Reshaping a nanobody against BetI

The target is BetI, an HTH-type transcriptional regulator from Alphaproteobacteria: MPKLGMEPLRRRALIDAAISAIGERGTLDVTMSDIAGRAGVSSALAHHYFGAKDELLQATMRHLLAELNVDLVRALHATSSPRQRVSAVVAVSFSEVQFQPETIAAWLAFYVEAQRSDPLRRLLRIYARRLHSNLMSGLCGLLSRAESDEVAETTAALIDGFYIRRALKDGVPDAATAITLIEAYLETRLGPQETE

The starting binder is a nanobody (VHH): EVQLLESGGGEVQPGGSLRLSCAASGFTLKGKVLSWYRQAPGKQREWVSVIILGNIVIYAESVKGRFTISRDNAKNTLYLQMSSLRAEDTAVYYCAKFREKDREITWDVLFYWGQGTLVTVKP

Numbering runs sequentially along each chain and follows no antibody scheme. All structures and binding outcomes here are computed, not measured.

The site is mostly helical, formed by target residues around Q84 to E96 and D174 to E187, plus the tail ending at E196. The binder's CDR2 lies against the first stretch and reaches the tail, as does CDR1. Its framework residues Y37 and W47 sit by target D174, and its CDR3 covers target T180, L181 and A184. Each round makes one or more swaps in the incumbent, the best design so far.

We begin with G54Y/L110P. In CDR2, the G54 backbone hydrogen-bonds to target E196, and in CDR3, L110 rests on target L181. The sequence containing both swaps is predicted to bind far more loosely, with no reliable docking. Tyrosine may crowd the target's tail, or proline may distort CDR3, but the pair cannot tell us which.

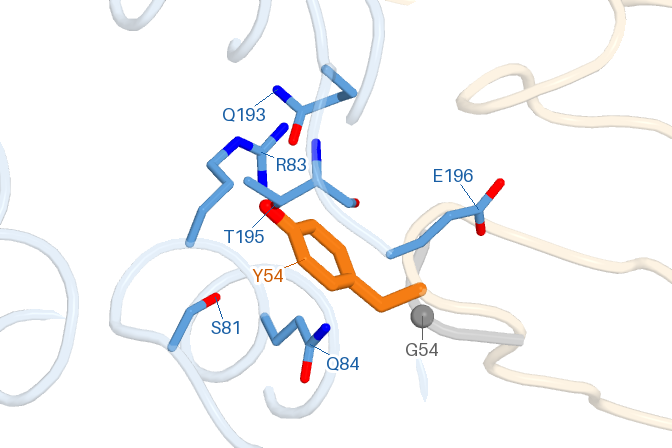
G54Y laid onto the earlier pose near target Q84, Q193 and E196, with the old residue gray, the new one orange and the target's residues blue. Dashes in these pictures mark polar contacts in a single prediction; some don't hold up in repeat predictions, and the text doesn't count them.

Next is I56F/I58F, both in CDR2. I56 lies against target S87 and A88, and I58 against target A91 and S95. The predicted outcome is a large loss of affinity, and no trustworthy complex emerges. Those small target side chains let the binder come close to the helix, so there is probably too little room for one or both rings.

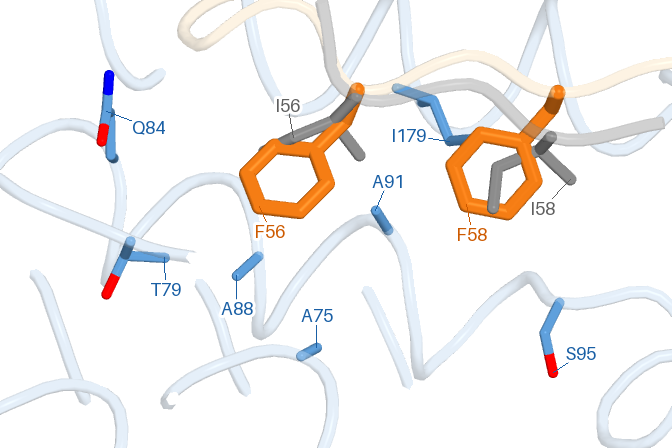
I56F/I58F beside target Q84, A88, A91 and S95.

L53Y/I56Y replaces a CDR2 leucine that touches target R83, Q84, Q193 and E196, along with the isoleucine over target S87 and A88. Honestly, the modelled mutant looks like a big step backward. It has no dependable placement, so excess bulk is only a plausible explanation. The starting design remains the incumbent.

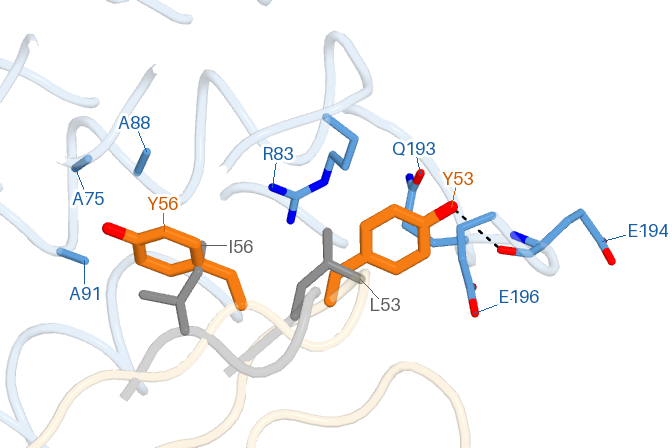
L53Y/I56Y with target R83, A88, Q193 and E196.

K30S/G54S changes residues that both meet target E196, K30 by packing from CDR1 and G54 through its backbone. Swap in the serines and the binder ends up stronger in the prediction, making this the new incumbent. S54 hydrogen-bonds to E196, while S30 has no persistent partner. Elsewhere, binder N55 gains a hydrogen bond to target Q84, and binder I52 and I58 reach target E183 and I179, respectively. I58 leaves target S95, and binder K64 loses its salt bridge to target E96. The binder seems to resettle, and this round alone cannot divide the credit.

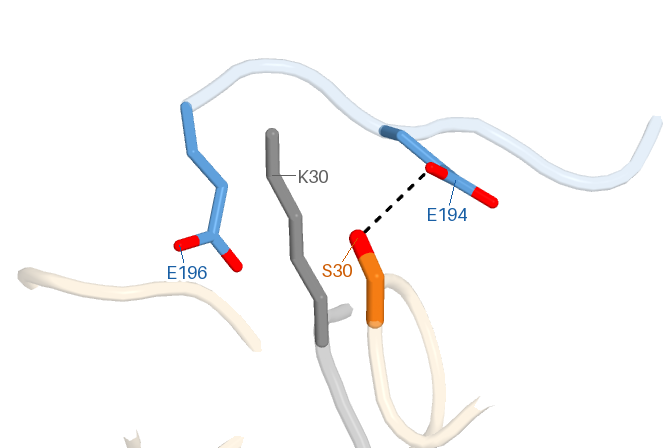
K30S near target E194 and E196.

In S35W/I56V, the old CDR1 serine only grazes target A176, while I56 contacts target Q84, S87 and A88. This sequence is computed to bind far more loosely than the incumbent, and its position on the target is uncertain. Tryptophan may not fit beside A176, though shortening I56 could also cost useful packing.

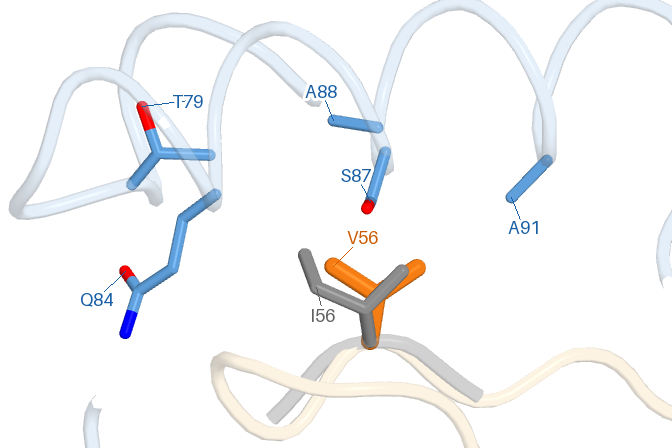
I56V laid onto the earlier pose, with target Q84, S87 and A88.

V33T/L53S alters the CDR1 valine against target T180 and E183, and the leucine now against target R83 and Q84. The prediction is a loss of affinity. T33 keeps T180 but lets go of E183, while S53 hydrogen-bonds to E183 and touches target Q193. Binder N55 also loses its bond to Q84. The new polar contact apparently does not repay what is given up, though either swap could be responsible.

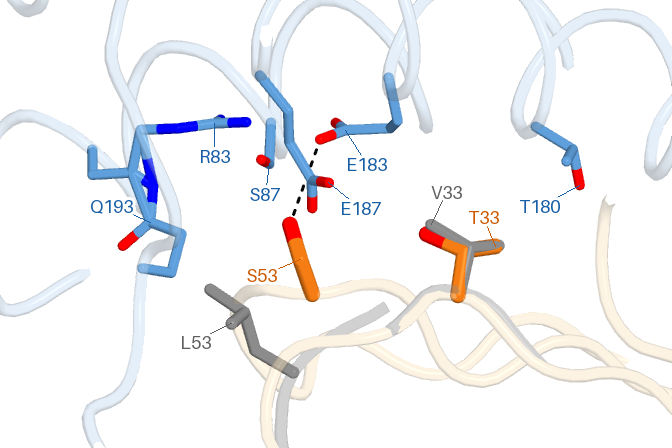
V33T/L53S near target T180, E183 and Q193, with the old binder laid onto the new pose.

S30K restores the original lysine where the incumbent's serine has no lasting contact. The mutant looks like a step backward in predicted affinity, even though K30 reaches target T195 and E196. This isolates serine as the better residue here, so S30 stays. The contacts do not explain why, although restraining a long, flexible side chain against a chain end may cost more than it returns.

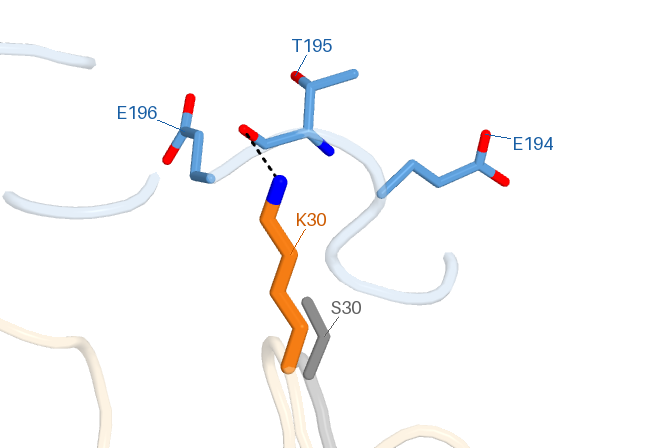
S30K beside target E194, T195 and E196.

G31V/V50K takes a CDR1 glycine that brushes target Q193 and a CDR2 valine seated on target A176. Swap these in and the modelled binder ends up far weaker, with no convincing binding mode. Burying a lysine's charge against alanine would be costly, and valine may not tolerate the backbone shape that glycine allows. Either could account for the result.

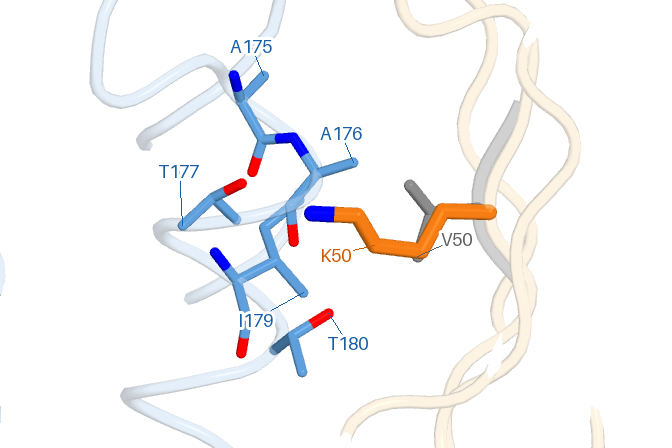
V50K laid onto the earlier pose, facing target A175, A176 and T180.

W107Y changes a CDR3 tryptophan that, in the incumbent, lies across target V172, P173, T177 and L181. The sequence containing it is predicted to bind about as tightly as before. Y107 loses L181, keeps the rest and adds a hydrogen bond to target R165. The polar gain may offset the smaller ring, and the incumbent keeps W107.

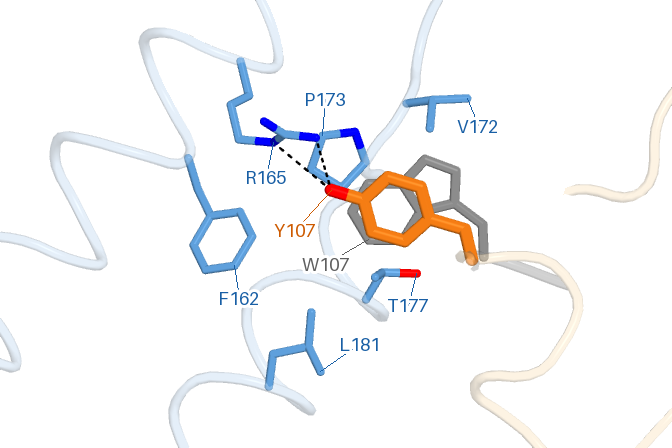
W107Y among target R165, V172, P173, T177 and L181.

I58V trims a methyl group from the side chain that meets target A91 and I179. The computed outcome is a gain of affinity, and V58 is carried forward. Valine touches the same partners, so the contacts alone offer no explanation. My reading is that it preserves the hydrophobic packing while fitting more easily against the two helices.

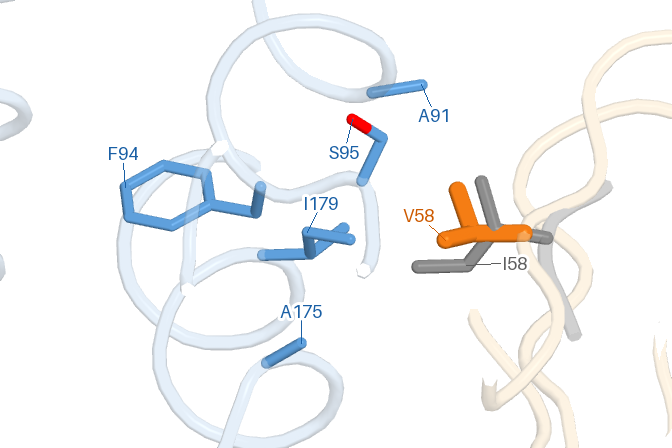
I58V against target A91 and I179.

L53S/N55D stays within CDR2, where L53 now leans on target Q84 and Q193, and N55 hydrogen-bonds to the backbone of target A78. Frankly, the prediction makes this mutant look like a step backward. Neither new residue holds a stable contact. Aspartate cannot donate a hydrogen bond as asparagine can, and serine gives up the leucine's packing, but their effects are not separated here.

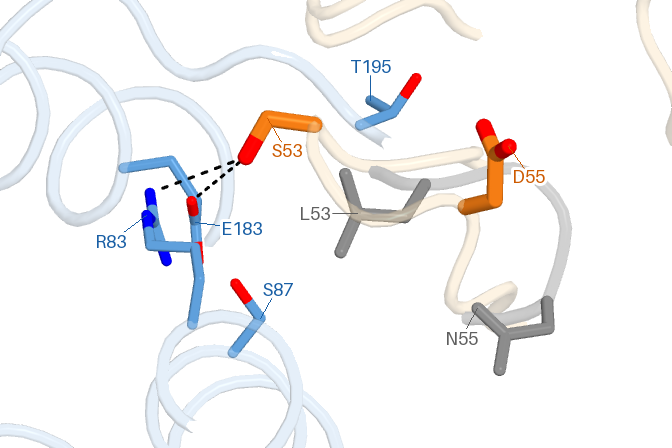
L53S/N55D near target R83, S87 and E183, with the old binder laid onto the new pose.

S54E/I56H replaces the serine that bonds to target E196 through both backbone and side chain, and the isoleucine on target Q84, S87 and A88. With these swapped in, the binder is expected to end up far weaker. No credible pose is available to inspect. Glutamate would plausibly be repelled by E196, and histidine is a more polar, differently shaped substitute for isoleucine.

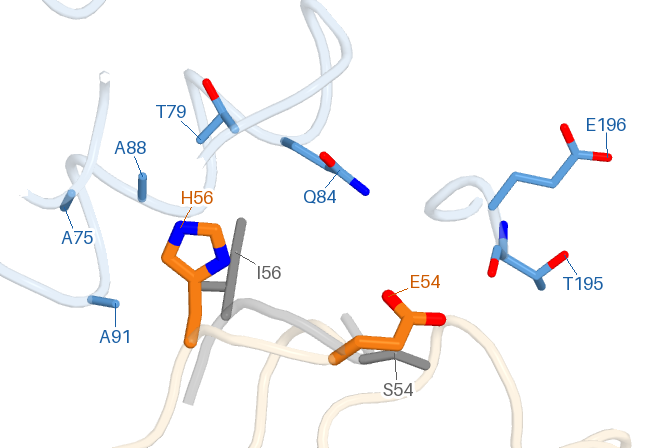
S54E/I56H with target Q84, A88, T195 and E196.

L53S/F98Y removes the leucine from target Q84 and Q193 and adds a hydroxyl to the CDR3 ring covering target T180, L181 and A184. The sequence containing this pair is predicted to bind more tightly, and it becomes the incumbent. Y98 keeps the same partners, S53 only skims target Q84 and E196, and binder I52 now reaches Q193. It is tempting to credit tyrosine, since L53S appeared earlier in losing pairs. But neither swap is tested alone, and the smaller serine may be what lets the tail approach I52.

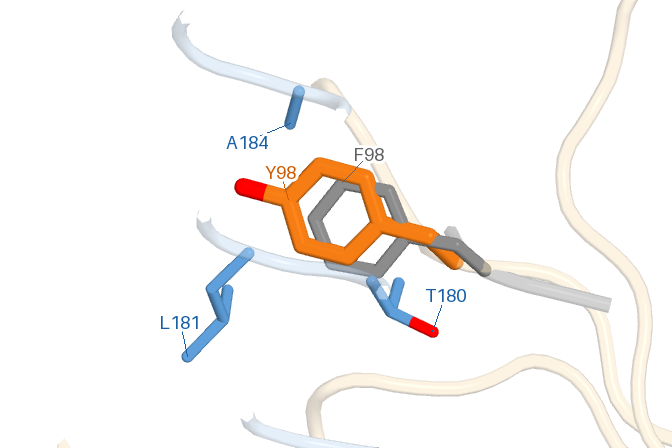
F98Y over target T180, L181 and A184.

I52V shortens the CDR2 side chain touching target I179, E183 and Q193. The predicted outcome is essentially no change in affinity. V52 retains E183 and Q193 but loses I179, a contact that may be dispensable because binder V58 also covers that residue. The incumbent keeps I52.

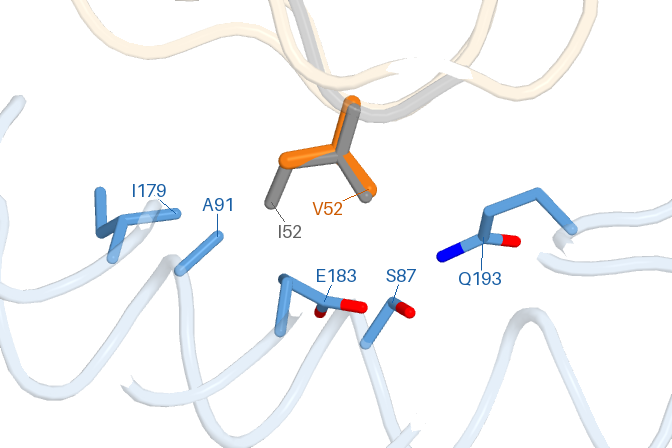
I52V near target I179, E183 and Q193.

S35A removes the hydroxyl from a serine that hardly reaches target A176. Honestly, this one looks like a step backward in the model. A35 makes the same marginal contact, while binder I52 loses target Q193. The local contacts explain little, though the hydroxyl may help support the binder's own structure.

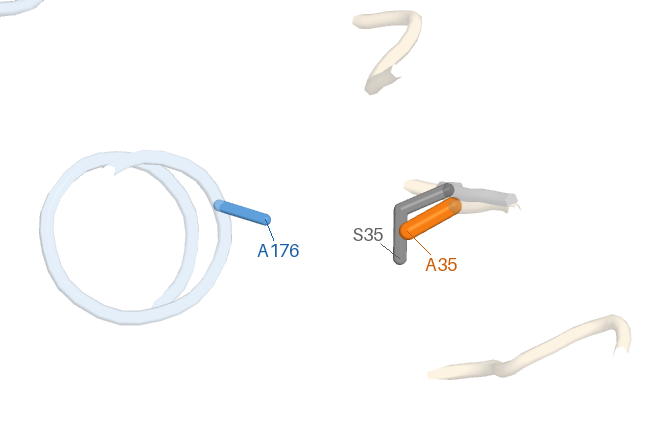
S35A opposite target A176.

V33M/F111Y changes the valine on target T180 and E183 and a CDR3 phenylalanine that also sits on T180. Swap in the pair and the predicted binder ends up weaker. M33 extends its packing to target A184, and Y111 trades T180 for a hydrogen bond to target T177. Binder S53 gains a bond to target E187, and binder S54 to target Q84 and S87. However, S54 loses its backbone bond to target E196, binder Y37 leaves target A176, and binder I52 leaves target Q193. The larger side chains seem to shift the interface, at a cost the added hydrogen bonds do not cover.

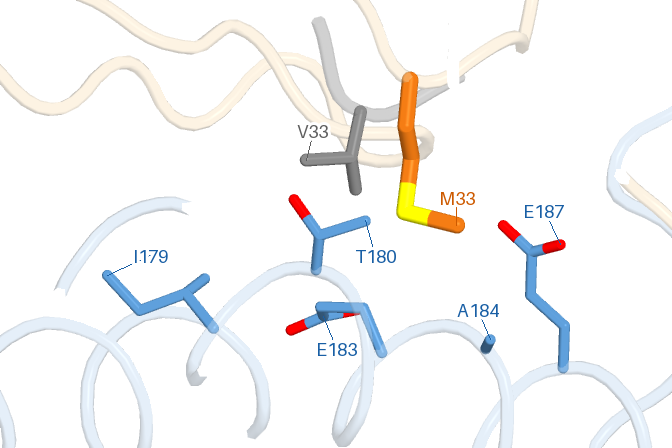
V33M beside target T180, E183 and A184.

The best design overall carries K30S/L53S/G54S/I58V/F98Y. It has a confidently modelled interface and is predicted to bind far better than the start.

Its sequence is: EVQLLESGGGEVQPGGSLRLSCAASGFTLSGKVLSWYRQAPGKQREWVSVIISSNIVVYAESVKGRFTISRDNAKNTLYLQMSSLRAEDTAVYYCAKYREKDREITWDVLFYWGQGTLVTVKP

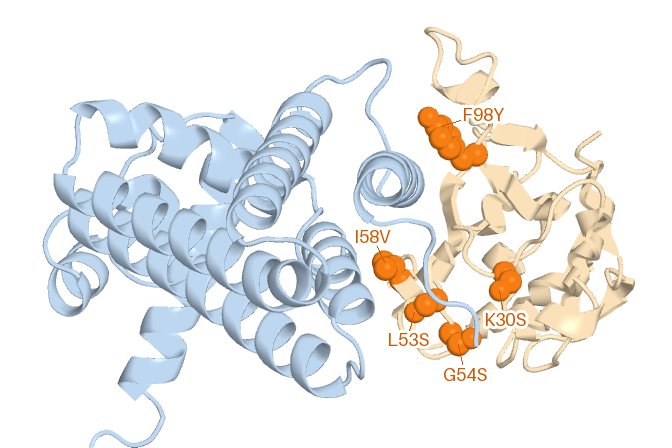
The final complex, with the target pale blue, the binder pale orange and the side chains that differ from the start as orange spheres.

For this target, the predictions favor compact aliphatic side chains against the helices: binder V33 on target T180 and E183, V50 on target A176, I56 on target Q84, S87 and A88, and V58 on target A91 and I179. Isoleucine or valine serves at binder position 52. Aromatics complete the interface, with binder Y37 and W47 around target D174 and A176, Y98 and F111 over target T180, and tryptophan or tyrosine at 107 by target T177. Toward the target's tail, small polar residues are favored, with serine preferred to lysine at 30 and binder S54 hydrogen-bonding to target E196. Serine also beats alanine at 35, and binder K32 forms a salt bridge with target E187 in the final model, though it is never varied.

The predictions argue against rings at binder positions 53, 54, 56 and 58, bulk at 35, and charge at 50, 54 or 55, with the caution that all of these were tried in paired swaps. They favor a close fit that preserves the existing packing over changes that disturb it while adding hydrogen bonds.